User: Which surface of the target does this nanobody cover? The target is a MarR family transcriptional regulator from Candidatus Bathyarchaeota, possibly one domain of it.

Target: MEDLRRNALWLILVETARSLPMYKHHKAYVRDSVLPEEPEVSAEDLAHRLEMPLGEALVILAELRDGGAD

Starting nanobody: QVQLVESGGGSVQAGGSLRLSCAASGSLFSNNLMGWFRQAPGKEREGVAALLTKESSEYYANSVKGRFTVSLDNAKNTVYLQMNSLKPEDTALYYCAAFDIKDPKSTLRIRQAYWGQGTQVTVSA

Folding the sequences together gives this model.
């Protein structure tokens, strides 16, 4: 079973997600308001709830769970 | 078991257009990530374009953004890559791939990957 983040498409997902106009705002909201109460929230739930593309949600969750907070 | 077959490659002059097709022999309707990759001689394989099949959002490498468009025709079980304003640096063997992503919560795992054999694109100056 392979990690999507090691796939060559991951960079494309990241580049596109970070260029979206709401990316910084969505990421801050997920970090501050969602993850503290729902640490296991899915990318699909976030995408639906915040009306953002699924690829943006995947990237935001990966950055917050693997990397430091902004 | 899914087989992917690319077609539509060829030779064109710079500024020209080509449309690649990637036909699947089986169902791709699960929450799959579909993508186009390319590899030029002596270089690493790189991602070109991707589509998450249950939504309309499209993802592109910065080097092709605005020139290439990825799309899916569900009725034909086929993914397309429309390539416009082609440049010599777009010359490569182009592959399509389909991935079955397992996304329980925070886990970003690929359960299954299917790859095509590739179709050559050559862009002359």
């Amino acid at each position: 079973m392979e990690d999507l983040r090691r796939n060559a498409l991951w960079l494309i997902l990241v580049e596109t997600a970070r260029s979206l106009p709401m990316y910084k705002h969505h990421k801050a909201y997920v970090r501050d308001s969602v993850l503290p109460e729902e640490p296991e929230v899915s990318a699909e739930d976030l995408a639906h709830r915040l009306e953002m593309p699924l690829g943006e949600a995947l990237v935001i969750l990966a950055e917050l769970r693997d990397g430091g907070a902004d | 078991q899914v087989q992917l077959v690319e077609s539509g490659g060829g030779s064109v002059q710079a500024g020209g257009s080509l449309r690649l097709s990637c036909a699947a022999s089986g169902s791709l309707f699960s929450n799959n990530l579909m993508g186009w990759f390319r590899q030029a001689p002596g270089k690493e394989r790189e991602g070109v374009a991707a589509l998450l099949t249950k939504e309309s959002s499209e993802y592109y490498a910065n080097s092709v953004k605005g020139r290439f468009t990825v799309s899916l025709d569900n009725a034909k079980n086929t993914v397309y890559l429309q390539m416009n304003s082609l440049k010599p640096e777009d010359t490569a063997l182009y592959y399509c791939a389909a991935f079955d992503i397992k996304d329980p919560k925070s886990t970003l795992r690929i359960r299954q990957a299917y790859w095509g054999q590739g179709t050559q694109v050559t862009v002359s100056a």

Advisor: It covers a mostly helical, hydrophobic patch around target L9, I12, L13 and L54, plus the N-terminus. Numbering is sequential along each chain. The structures, and every verdict on whether binding rises, falls or holds, come from computation rather than measurement.

User: Binder S106 touches target R65, R109 touches M1, and I110 meets E2, L4 and N7. What about S106A, R109Q and I110S together?

Advisor: This variant is a poorer predicted binder. The pose shifts, all three positions lose most or all contact, and a backbone hydrogen bond to target E2 disappears. A looser hold on the N-terminus may be responsible.

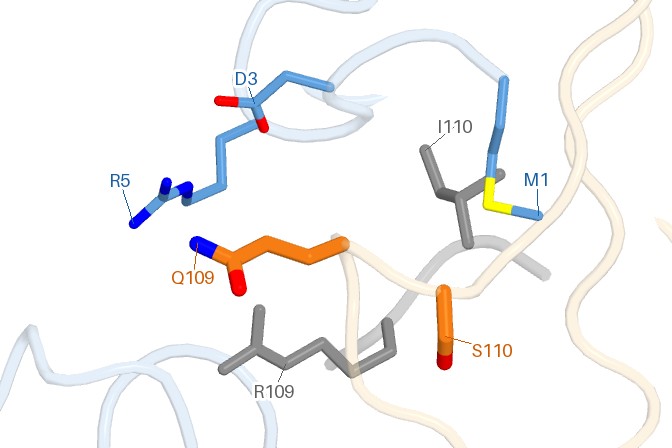
I110S and R109Q near target M1, D3 and R5, with the old binder overlaid on the new pose, old side chains gray, new ones orange and target residues blue. Only one of the repeated predictions is pictured each time, with dashes for its possible hydrogen bonds; a bond that most other predictions lack is treated as absent in the text.

User: And G35D, where the CDR1 glycine grazes target L9?

Advisor: The calculation strongly disfavors it. No reliable pose emerges, perhaps because aspartate brings bulk and charge beside a leucine.

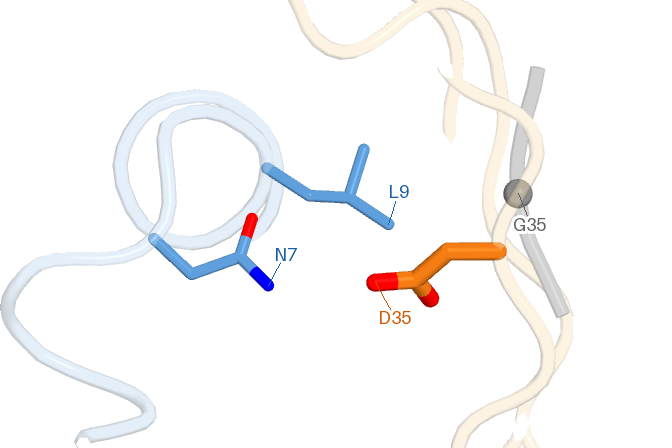
G35D beside target N7 and L9.

User: In CDR2, L52 rests against target L54. What does L52F do?

Advisor: It is favored and becomes the parent sequence. Phenylalanine reaches target L13 and L58 as well as L54, so the larger ring probably fills this leucine cluster better.

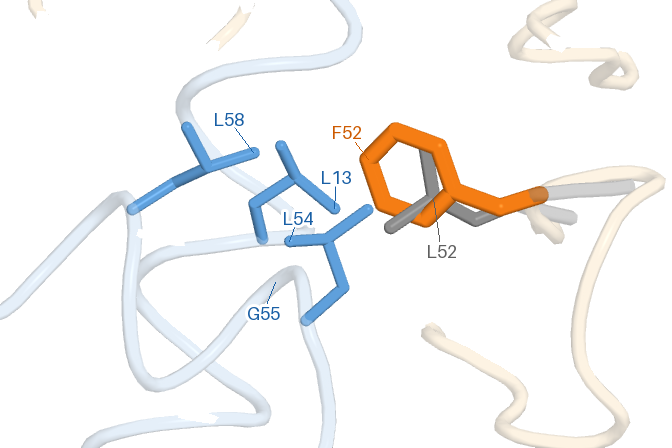
L52F with target L13, L54, G55 and L58.

User: CDR3's L108 contacts target L4, R5, W10 and L58. How does L108T fare?

Advisor: Predicted binding is about the same, so the parent sequence stays. Threonine keeps the target R5 contact and a backbone hydrogen bond to L4, suggesting that leucine's extra packing is dispensable.

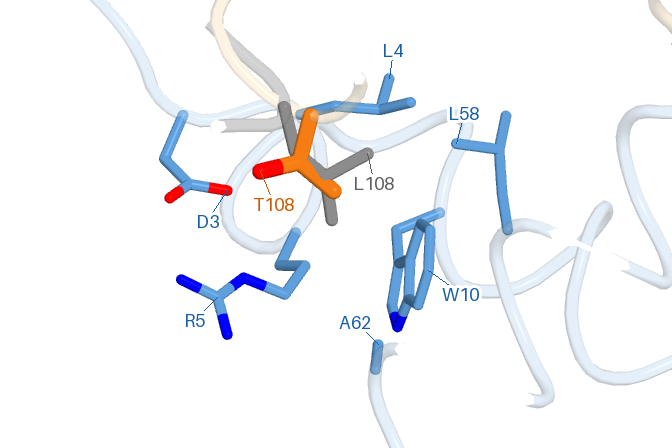
L108T near target L4, R5, W10 and L58.

User: What about F99L, K105G and S106G? F99 meets target N7 and L9, K105 meets S42, and S106 skims R65.

Advisor: The calculation has no real preference, and they are not kept. Contacts at 99 and 105 fade, possibly offset by a new salt bridge from binder K54 to target E44.

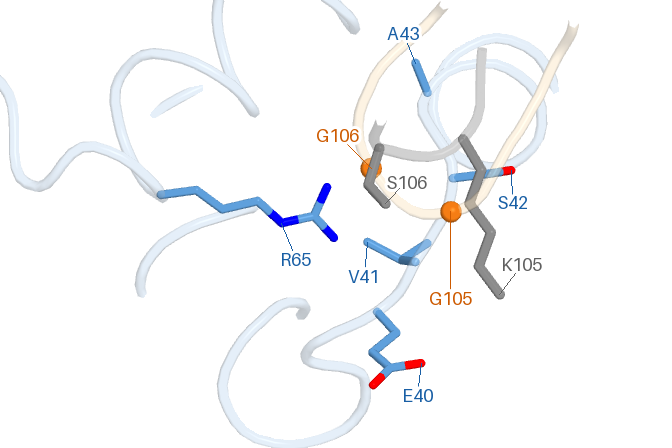
K105G and S106G near target E40, S42 and R65.

User: Suppose F99, S106 and L108, with the contacts just described, change through F99M, S106V and L108D?

Advisor: That gives a much poorer predicted binder. The pose shifts, and although methionine retains target N7 and L9, neither V106 nor D108 holds a contact. Charge in a largely hydrophobic spot is a plausible cause, but L108D is not isolated.

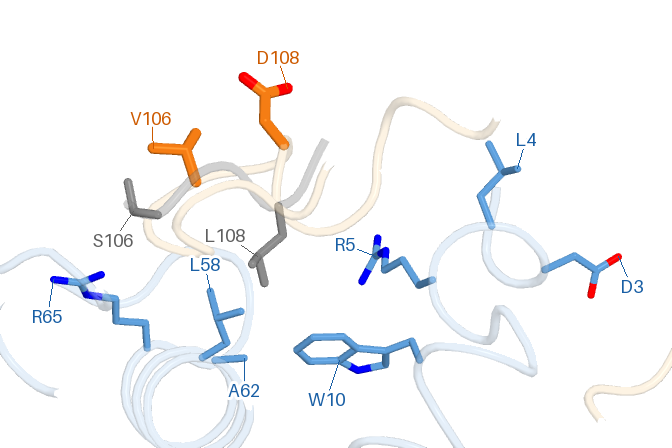
L108D and S106V near target L4, W10, L58 and R65.

User: Binder K54 has no lasting contact in the parent sequence. Does K54A matter?

Advisor: Hardly, by the prediction, so lysine stays. Alanine makes no stable contact either, which may explain the tolerance.

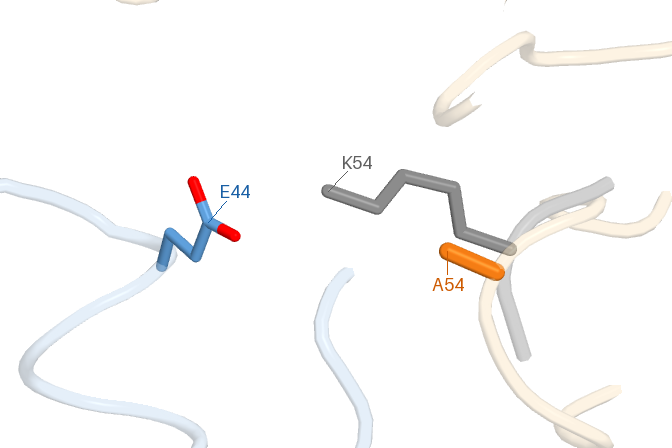
K54A near target E44.

User: Binder Y59 lies against target I12, L13, T16 and G55, hydrogen bonding to the G55 backbone. What about Y59H?

Advisor: It is heavily disfavored by the calculation. Histidine keeps the other contacts but loses G55, probably because it cannot reach as far as the tyrosine hydroxyl.

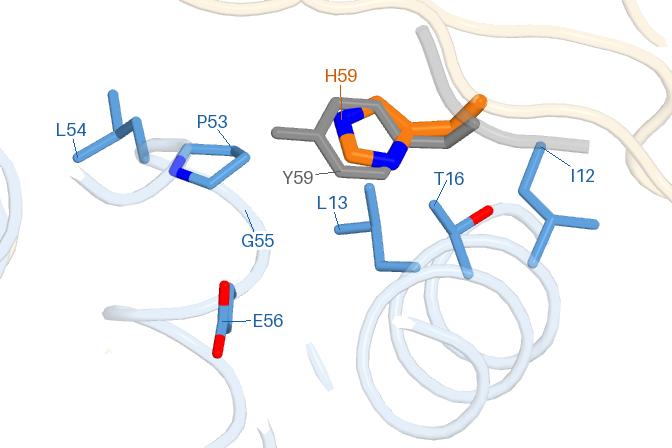
Y59H with target I12, L13, T16 and G55.

User: And N31G, L33M and A50G? N31 brushes target E44, while L33 and A50 touch L9.

Advisor: Predicted binding is far poorer. Methionine keeps target L9 and adds L13, but neither glycine holds a contact, and binder Y59 loses target I12. Lost packing and added flexibility could both contribute.

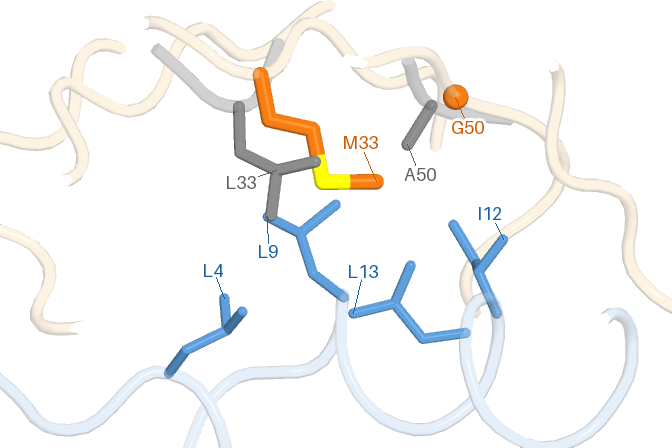
L33M and A50G near target L9, I12 and L13.

User: Binder E55 touches target L54 and hydrogen bonds to its backbone, R109 contacts target M1, and R111 grazes it. What of E55D, R109K and R111V?

Advisor: The calculation favors this variant, and all three mutations carry forward. D55 keeps the hydrogen bond, K109 still meets target M1, and V111 has no stable partner. Binder K54 now touches target E44, which may help, but no single mutation can take the credit.

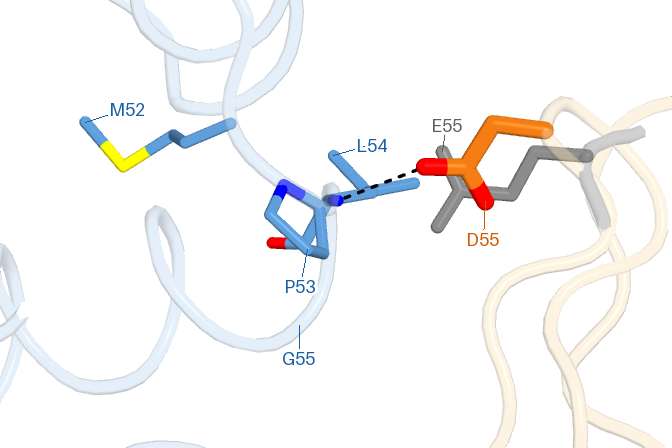
E55D beside target P53, L54 and G55.

User: In CDR3, I101 touches target L4. How about I101L?

Advisor: It is a better predicted binder and becomes the parent sequence. Leucine has no persistent target contact, so the contacts do not explain the gain.

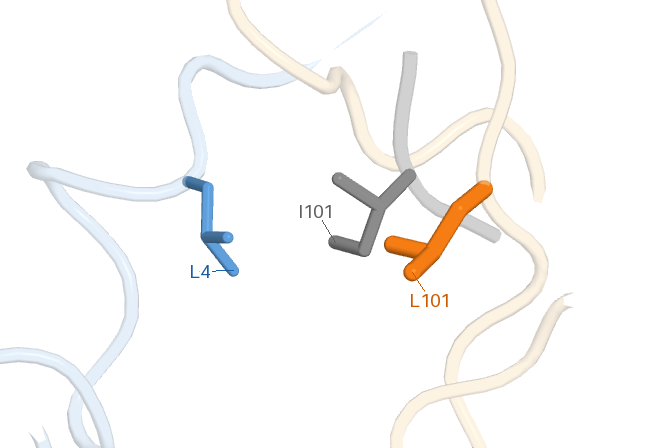
I101L near target L4.

User: Binder D103 lacks a regular partner on the target. What does D103E do?

Advisor: The prediction stays about level, and aspartate remains. Glutamate hydrogen bonds to target S42 and the A43 backbone, but repulsion from nearby E44 may cancel the benefit.

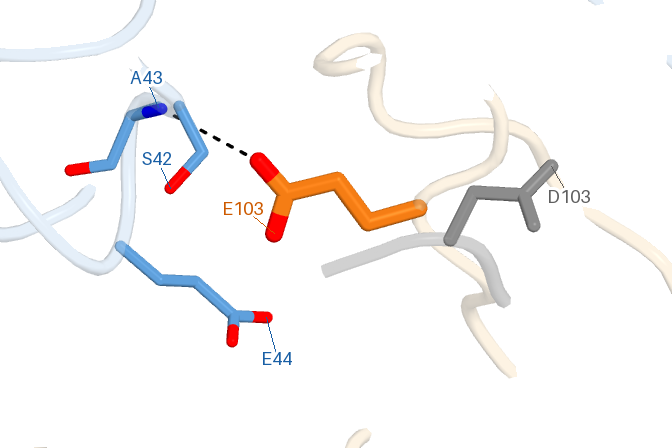
D103E with target S42, A43 and E44.

User: What about F52V, P104K and L108F? F52 sits in the leucine cluster, P104 touches target E44, and L108 now meets just L58.

Advisor: The calculation strongly disfavors them. V52 loses target L13 and G55, and K104 holds no contact, although F108 adds target L61 and A62. Underfilling the cluster is one likely cause among the three changes.

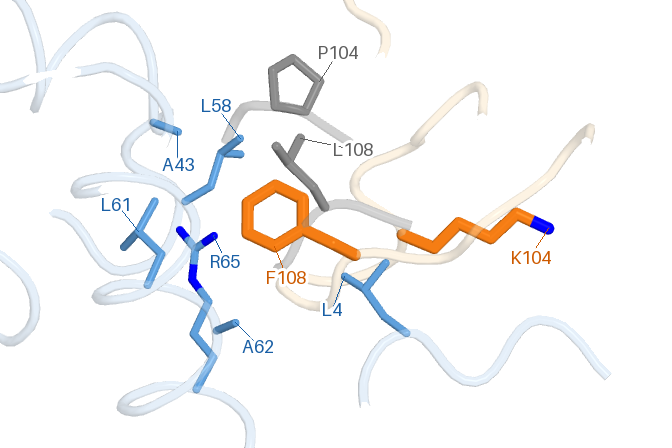
L108F and P104K near target A43, L58, L61 and A62, with the old binder overlaid on the new pose.

User: And S106G alone, now that this serine has no stable contact?

Advisor: It is neither favored nor disfavored, and is not adopted. Glycine only skims target V41, S42 and A43, probably too lightly to matter.

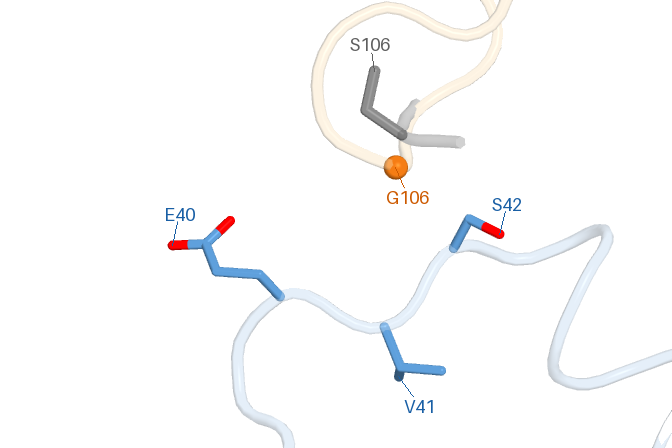
S106G near target E40, V41 and S42.

User: Binder A50 sits against target L9. What happens with A50R?

Advisor: The variant is a far poorer predicted binder and cannot be placed reliably on the target. A long, charged arginine probably does not fit this hydrophobic space.

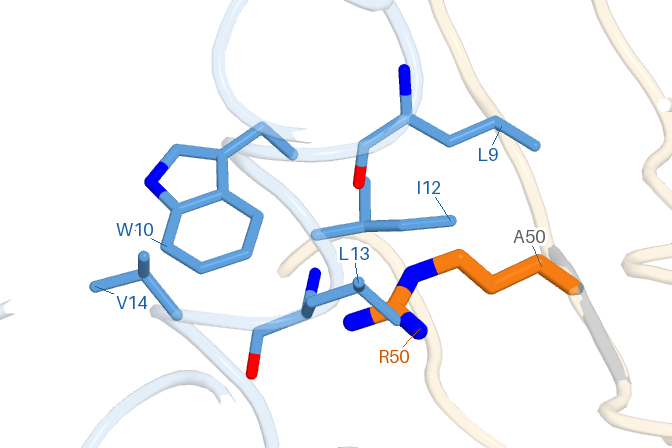
A50R overlaid on the earlier pose, near target L9, I12 and L13.

User: How about F52D, K54R and D55W? F52 occupies the leucine cluster, K54 forms a salt bridge with target E44, and D55 bonds to the target L54 backbone.

Advisor: Together they are sharply disfavored. Arginine preserves the salt bridge, but D52 merely brushes target L54, and W55 trades the hydrogen bond for contact with target H48 and L54. Charge among the leucines and the missing bond may both hurt.

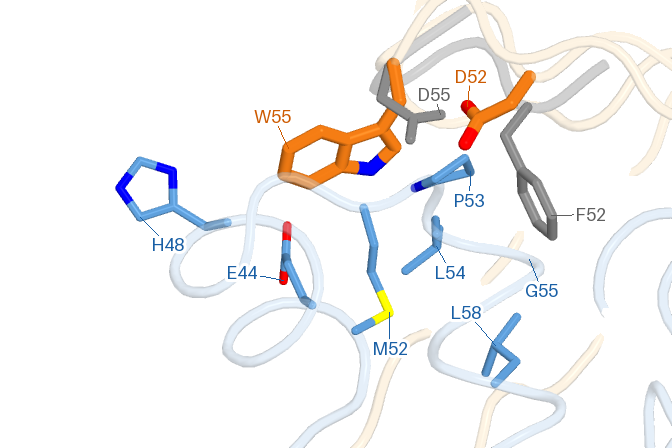
F52D and D55W near target H48, L54 and L58.

User: And L33P, E58S and I110N? L33 touches target L9, E58 grazes T16, and I110 holds E2, L4 and N7.

Advisor: This is a much poorer predicted binder. P33 and S58 keep similar contacts, but N110 loses its packing and the backbone bond to target E2, while binder F37 and A50 lose target L9. Proline may distort its strand, and asparagine may be too polar to replace isoleucine.

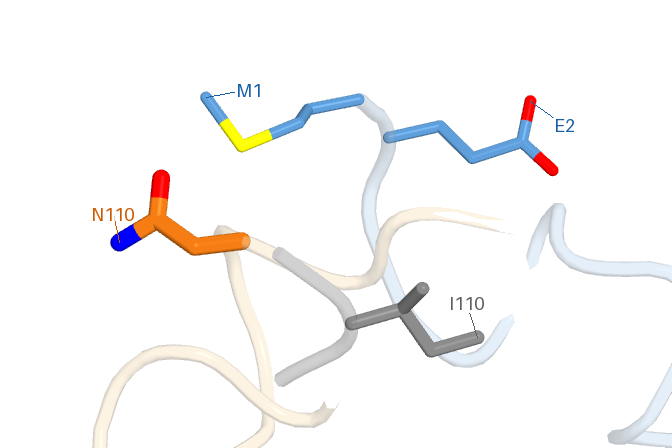
I110N near target M1 and E2, with the old binder overlaid on the new pose.

User: Which design comes out best overall?

Advisor: The one carrying L52F, E55D, I101L, R109K and R111V. It is a far better predicted binder than the start, with a confidently modelled interface.

Final nanobody: QVQLVESGGGSVQAGGSLRLSCAASGSLFSNNLMGWFRQAPGKEREGVAALFTKDSSEYYANSVKGRFTVSLDNAKNTVYLQMNSLKPEDTALYYCAAFDLKDPKSTLKIVQAYWGQGTQVTVSA

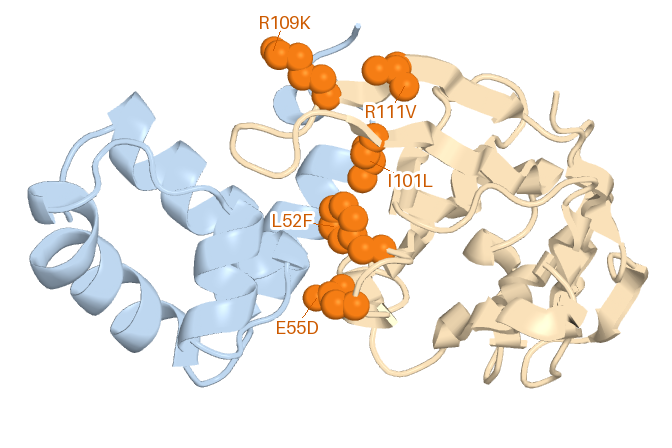
The final complex, with the target pale blue, the binder pale orange and side chains that differ from the start as orange spheres.

User: What does this target want from a binder?

Advisor: The predictions favor hydrophobic cover for its helices, edged with hydrogen bonds to its backbone. Single mutations give the clearest lessons: phenylalanine at binder 52 for the leucine cluster, tyrosine at 59 to reach target G55, and leucine at 101, for unclear reasons. Binder L33, F37 and A50 surround target L9, where small, uncharged residues appear to suit positions 35 and 50.

Combined mutations suggest, less firmly, keeping a hydrophobic residue at binder 110 against the target's N-terminus and a hydrogen-bonding side chain at 55. Binder 54, 103, 105 and 106 tolerate some change, and 108 accepts threonine. Above all, the predictions favor keeping charge away from the hydrophobic patch and leaving the aromatic side chains at 52 and 59 full-sized.